The surface this binder covers is a patchwork of helix, strand and loop, where hydrophobic side chains lie among histidines, threonines and a few charged groups. It belongs to a PTS EIIA type-1 domain-containing protein from Sneathia, and the sequence shown may be one domain of that protein.

Target sequence: MGFFDLFKKKETNTKKVLIAPITGDVVPLDTVKDETFASKMLGDGVAIEPKESGVMLAPMDGVVDITPTLHAFTLESSDGVSILVHLGVDTVKLNGKGFEQLVESGTKVKAGDGIIKYDLAFLKENAPSVTSPVIVLESDEYKNIQKYEGQSVHAGQEKIIEIEK

The binder is a nanobody, with three variable loops called CDR1, CDR2 and CDR3.

Starting sequence: QVQLVESGGGLVQAGGSLRLSCAASGFTISAIFMGWYRQAPGKEREFVAAISRSGGGTYYADSVKGRFTISRDNAKNTVYLQMNSLKPEDTAVYYCAVLTDEFSLGEDSVDYWGQGTQVTVSS

Here is the predicted structure of the unmutated complex.
Amino acid sequence: MGFFDLFKKKETNTKKVLIAPITGDVVPLDTVKDETFASKMLGDGVAIEPKESGVMLAPMDGVVDITPTLHAFTLESSDGVSILVHLGVDTVKLNGKGFEQLVESGTKVKAGDGIIKYDLAFLKENAPSVTSPVIVLESDEYKNIQKYEGQSVHAGQEKIIEIEK
Amino acid sequence: QVQLVESGGGLVQAGGSLRLSCAASGFTISAIFMGWYRQAPGKEREFVAAISRSGGGTYYADSVKGRFTISRDNAKNTVYLQMNSLKPEDTAVYYCAVLTDEFSLGEDSVDYWGQGTQVTVSS
């Protein structure tokens, strides 16, 4: 039994909003210098060019899973939407340098909660790119993925993606 | 010493099925992101499928979605690729791989390649 009987007769038409996890400029995903992201193998999304050091924030409510090398996290909402926030390109090879974990994997978080702190200056000096994908995993399962590219955003404030289930 | 040994390749008719196995030795795959790649004659090696460390996350190239299934058996230290509804364009040498980043699937992200196993799909 779903948590409301009306849901069973009518597809949930609730749009899910992802807020910016990183302060910076939102650019098309195909500008990322990694074919996995640029060709949308993992799903559709945007990228953010970060403008400052800061904390990667949760773009929505969910349960977080953080990579051992701290360069990325996934987030799964209670309604089954999964997203990936990946800071930079080849940043796995930094082995956690330039990153600081703020919550444990498996933590239930709310939109705007801090997940991973990053040092942008260190990353610019030590990674081939700091362009950071934000991916809706398995995005072809959804009716529509609205992307809000070509804007400057502040972490936790502006929407960057709207998912129509 | 890290080794990946693929098996299960061969000749199959279009529409048929094959199951590839990748036996790992010298390390335990349970904490490692694993994948399958393929290389057709005269083409670049391309991503086929990947599986998360736990087996809960699977990822597929668009060309194989719905036809191929990656799985792992950590007790046997083995990764599998079940290939159904095979097409002549699936003809390639298939390679098992250890990946350094579970979200960067290009061949430059591969730490270790298997020896490869030939799959030939006749029309």

Residues are numbered sequentially along each chain, not by an antibody scheme. All structures and changes in binding described here come from computation, not measurement. Each design is built on the best one so far, the template, and compared with it.

The first design makes the substitution F103L in CDR3. The starting binder cannot be placed reliably on the target, so the partners of its Phe103 are unknown. With F103L, the predicted association seems to deteriorate. The variant has no reliable placement either, so contacts cannot explain the loss, and the template keeps Phe103.

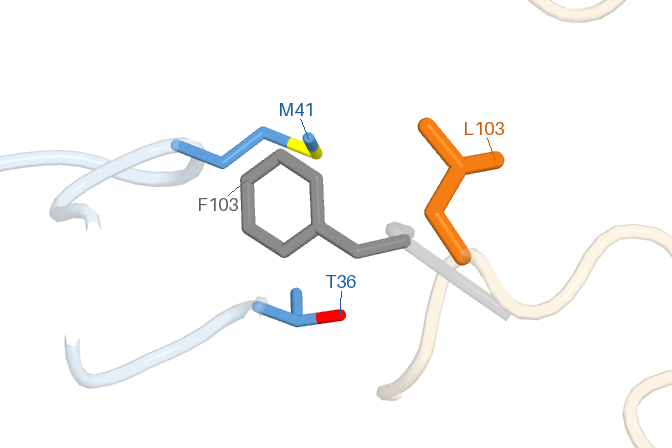
F103L near target Thr36 and Met41, with the old side chain overlaid in gray, the new one in orange and target residues in blue. The close-ups each come from a single predicted structure, whose polar contacts are dashed; the text goes by what most predictions agree on, which may be fewer bonds.

Two residues along CDR3, L105F replaces a leucine whose contacts are likewise unknown. Carrying L105F, the binder is expected to attach more firmly. It now takes a definite position, with Phe105 making a backbone hydrogen bond to target Thr36 and lying against Thr36, Met41 and Leu42. The broad ring probably covers this largely nonpolar patch better than leucine can. This design becomes the template.

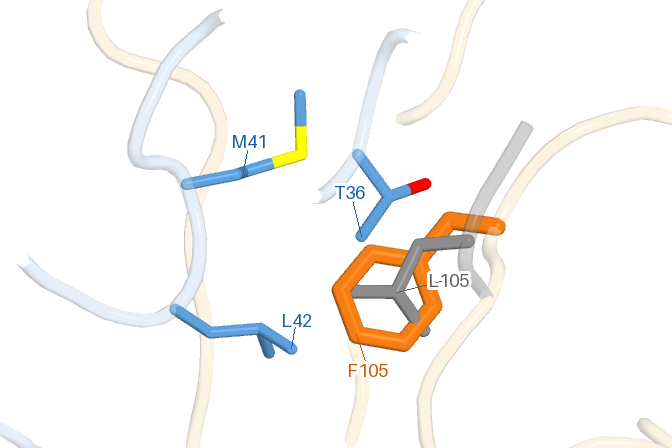
L105F beside target Thr36, Met41 and Leu42.

F103M/G106T alters two CDR3 residues. In the template, Phe103 nestles among target Phe37, Leu42, Ala72, Thr74, Leu84 and His86, while Gly106 grazes target Thr36. Once the pair is introduced, the nanobody becomes a far weaker binder in the prediction. Its placement is now uncertain. Flexible methionine may replace the ring poorly, or branched threonine may strain the loop. Neither is kept.

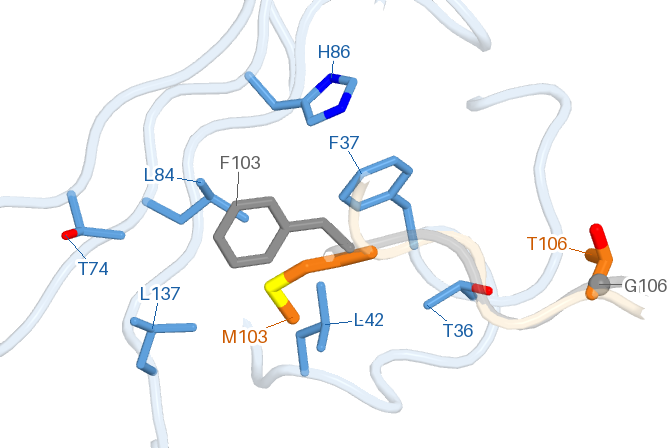
F103M/G106T overlaid on the template, near target Thr36, Phe37, Leu42 and Leu84.

F103N/F105L removes the binder's rings from both the target's Phe37 and Leu84 cluster and its Met41 patch. With both substitutions applied, predicted binding is greatly reduced. No dependable contacts can be read, and the pair is dropped. Leu105 undoes the earlier gain, and polar asparagine presumably suits the nonpolar surroundings of position 103 badly.

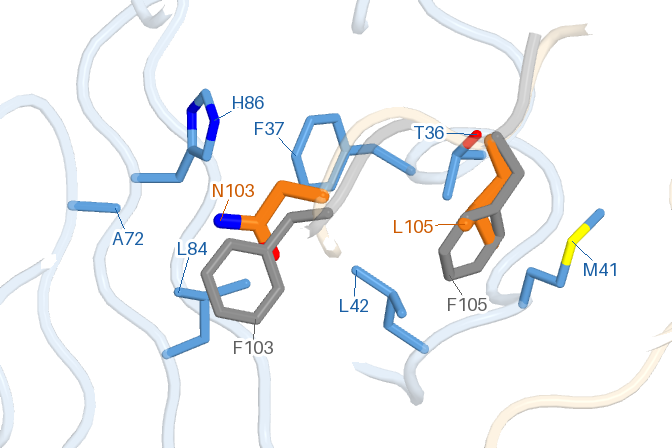
F103N/F105L overlaid on the template, near target Phe37, Met41, Leu42 and Leu84.

Y59N/F103R changes CDR2 Tyr59, which rests on target Leu42, along with Phe103, which shares that partner. With these substitutions, the modelled association seems to deteriorate sharply. The binder finds no settled position, and the template stands. Burying arginine's charge is probably costly, though losing the tyrosine ring may also matter.

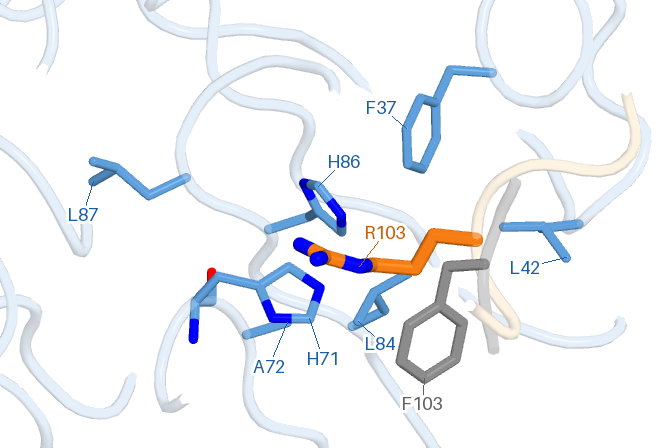
F103R overlaid on the template, among target Phe37, Leu42, Leu84 and His86.

In S104H/F105S, the binder gives up Ser104, which hydrogen-bonds to target Asp34, and Phe105, which covers target Thr36, Met41 and Leu42. Carrying this pair, it is predicted to attach much less firmly. Its position cannot be trusted, and the pair is discarded. Serine is likely too small to cover the patch, while histidine may not fit where a hydroxyl did.

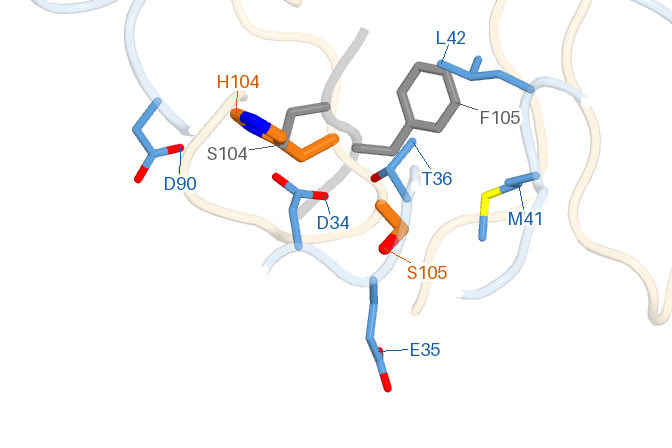
S104H/F105S overlaid on the template, near target Asp34, Thr36, Met41 and Leu42.

Farther along CDR3 comes D108S/S109N. Asp108 only brushes target Lys93, and Ser109 has no lasting partner. Once these are replaced, the nanobody becomes a tighter binder by prediction. Ser108 still brushes Lys93, and Asn109 makes light contact with target Asp90 and Lys93. Removing a negative charge near Asp90 may help, as may asparagine's longer reach, but their shares cannot be separated. Both enter the template.

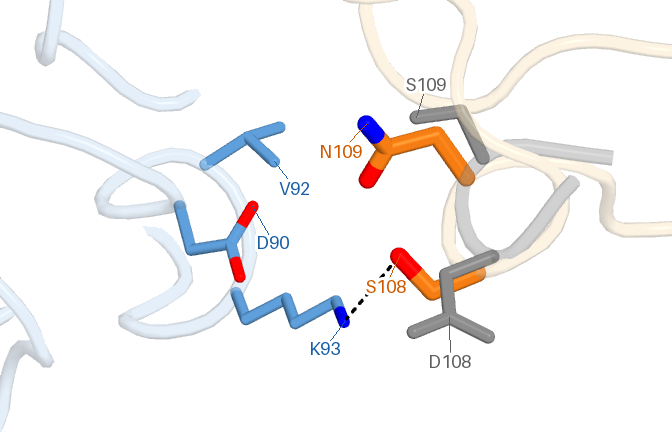
D108S/S109N beside target Asp90, Val92 and Lys93.

G106S gives a side chain to the CDR3 glycine that grazes target Thr36. With it applied, computed binding is roughly maintained. Ser106 lightly touches target Asp34 and Thr36. Elsewhere, binder Asp101 meets target His71, binder Phe103 meets target Thr67, and binder Ser108 gains a backbone hydrogen bond to target Lys93. These extra contacts bring no clear benefit, so the template is unchanged.

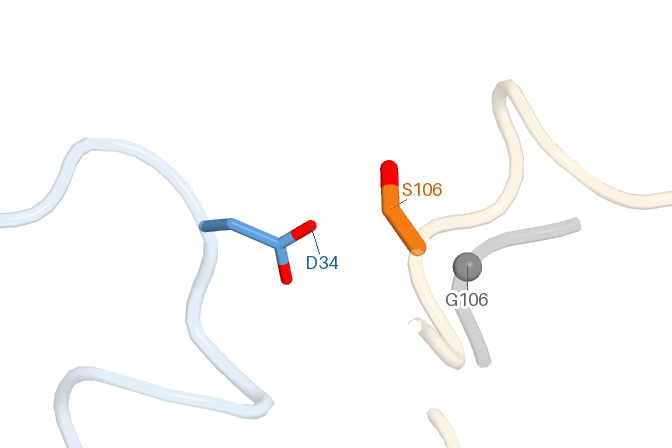
G106S beside target Asp34.

F105M/S108G replaces the binder's ring on target Thr36, Met41 and Leu42, together with the serine that skims target Lys93. With this pair, the predicted association seems to worsen. Gly108 makes a backbone hydrogen bond to Lys93, and Met105 keeps the Thr36 contacts but loses Met41 and Leu42. That lost hydrophobic cover is a plausible cause, although glycine may also loosen the loop. The pair is left behind.

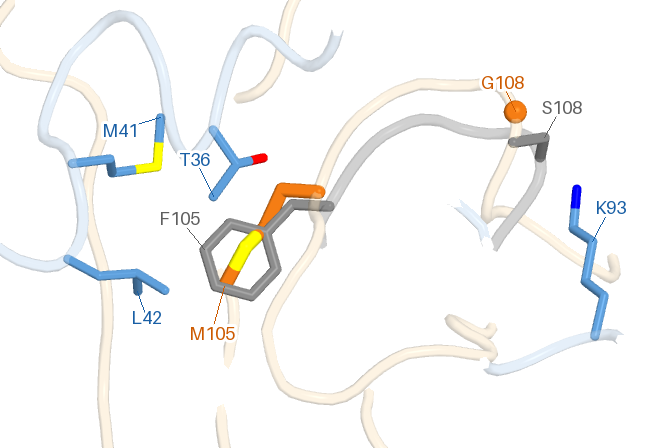
F105M/S108G with target Thr36, Met41, Leu42 and Lys93.

F103I/N109R exchanges binder Phe103, seated against target Phe37, Leu42, Thr74, Leu84 and His86, and binder Asn109, at the edge of target Asp90 and Lys93. Carrying both, the binder is expected to attach far less firmly. No reliable arrangement emerges, and neither is retained. Isoleucine is hydrophobic but may have an unsuitable shape, and arginine could crowd or repel Lys93.

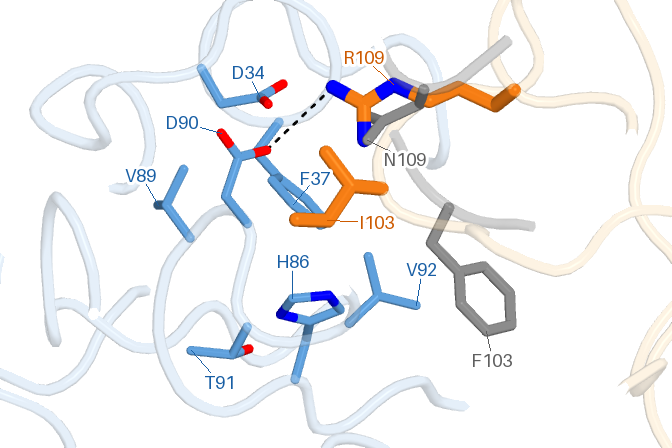
F103I/N109R near target Phe37, His86, Asp90 and Val92.

F103E changes only the binder's ring in that same target cluster. Once it is introduced, the nanobody becomes a much weaker binder in the model. It loses its defined position, and here a single substitution is responsible. Glutamate probably both sacrifices aromatic packing and brings a charge into a place with little water to stabilize it. Phe103 stays.

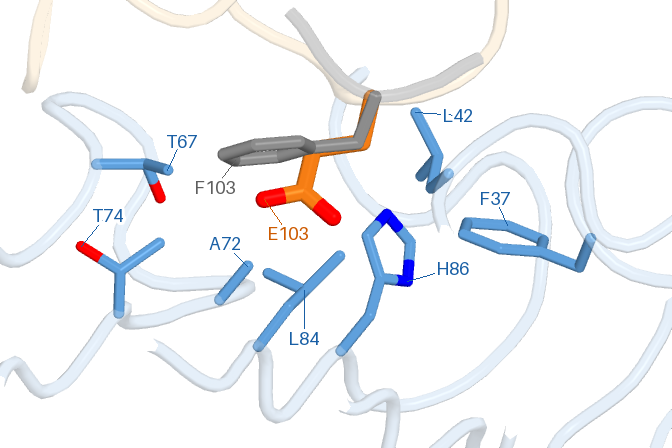
F103E overlaid on the template, among target Phe37, Leu42, Thr74, Leu84 and His86.

T100L replaces a CDR3 threonine that just reaches target Val92. With T100L applied, predicted binding is enhanced. Leu100 lies against target Lys93, binder Asp101 settles against target His71, and binder Ser108 gains a backbone hydrogen bond to Lys93. Lysine has a long hydrocarbon stem beneath its charge, which likely offers leucine a nonpolar surface. The template takes up Leu100.

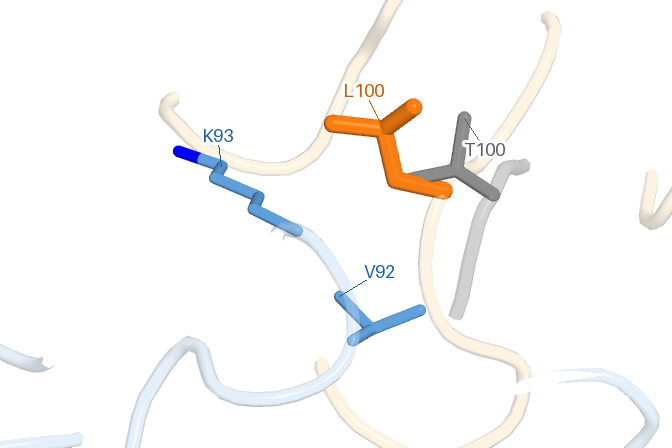
T100L beside target Val92 and Lys93.

G106S/D111E revisits the binder's glycine near target Thr36 and lengthens CDR3 Asp111, which has no stable target contact. With this pair, the computed association seems to hold. Ser106 skims target Asp34 and Thr36, while Glu111 keeps the same charge and remains unengaged. Such marginal changes apparently add little, and the pair is not adopted.

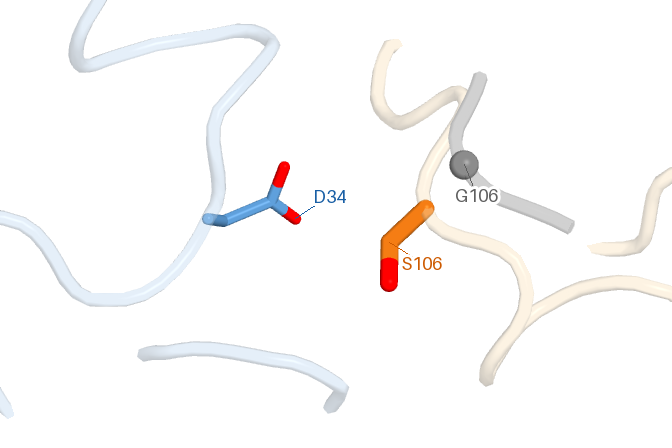
G106S, from G106S/D111E, beside target Asp34.

A31D/I32V moves to CDR1, where neither Ala31 nor Ile32 consistently touches the target. Carrying these substitutions, the binder is predicted to attach with about equal firmness. Asp31 and Val32 also stay out of the interface, which probably explains why even a new charge is tolerated. The template remains as it is.

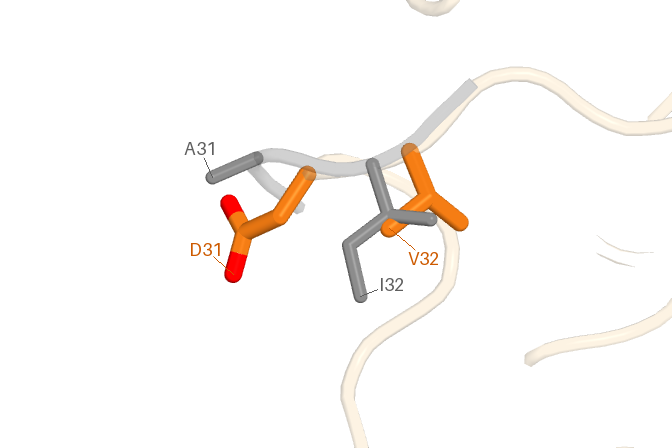
A31D/I32V, with no target residue near enough to draw.

G57N/G106S replaces two binder glycines: Gly57 in CDR2, without a regular target partner, and Gly106, grazing target Thr36. Once both are introduced, the nanobody is predicted to become a tighter binder, and both are kept. Asn57 still has no steady partner, and Ser106 again brushes target Asp34 and Thr36. Elsewhere, binder Leu100 gains packing against target Val92, and binder Ser108 hydrogen-bonds to target Asp90. Replacing glycines may steady the loops, but the local contacts do not explain the gain. G106S makes little difference in earlier designs and G57N is never tried alone, so the credit stays with the pair.

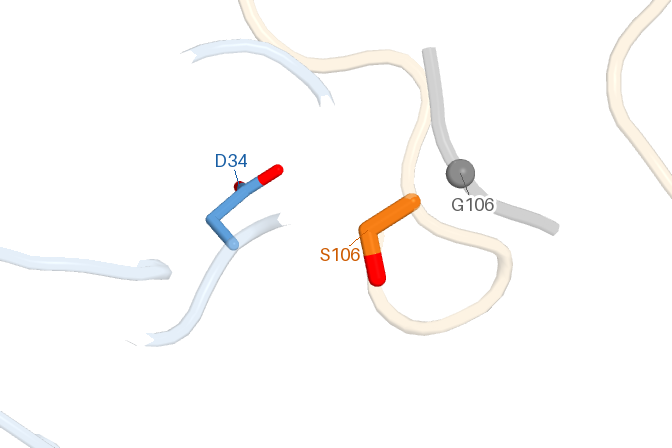
G106S, from G57N/G106S, beside target Asp34.

This design is the best overall, carrying G57N/T100L/L105F/G106S/D108S/S109N. Its predicted binding is far better than that of the start, and its interface is modelled with confidence.

Final sequence: QVQLVESGGGLVQAGGSLRLSCAASGFTISAIFMGWYRQAPGKEREFVAAISRSGGNTYYADSVKGRFTISRDNAKNTVYLQMNSLKPEDTAVYYCAVLLDEFSFSESNVDYWGQGTQVTVSS

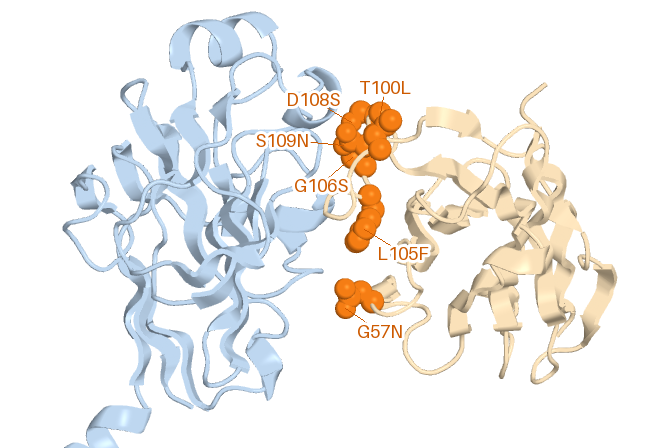
The final complex, with the target pale blue, the binder pale orange and side chains that differ from the start as orange spheres.

The predictions favor a binder whose CDR3 presents two aromatic rings. Phe103 finishes against target Leu42, Thr67, Thr74 and Leu84, and Phe105 covers target Thr36, Met41 and Leu42. The binder's framework Phe47 and CDR2 Tyr59 add packing on Met41 and Leu42 respectively, while at position 100 nonpolar leucine suits target Val92 and Lys93 better than threonine does.

Around this core, the model places short polar binder residues that form hydrogen bonds: Asp101 to target His71 and His86, Ser104 to target Asp34, Ser108 and Asn109 to target Asp90, and Ser108 to target Lys93 through a backbone bond. None of these positions is tested alone, and Asn57 and Ser106 are favored only as a pair. The changes tried at binder positions 31, 32 and 111 offer no evident gain. Above all, the predictions favor keeping both phenylalanines: every design that trades either for a charged, polar or even another hydrophobic side chain fares worse.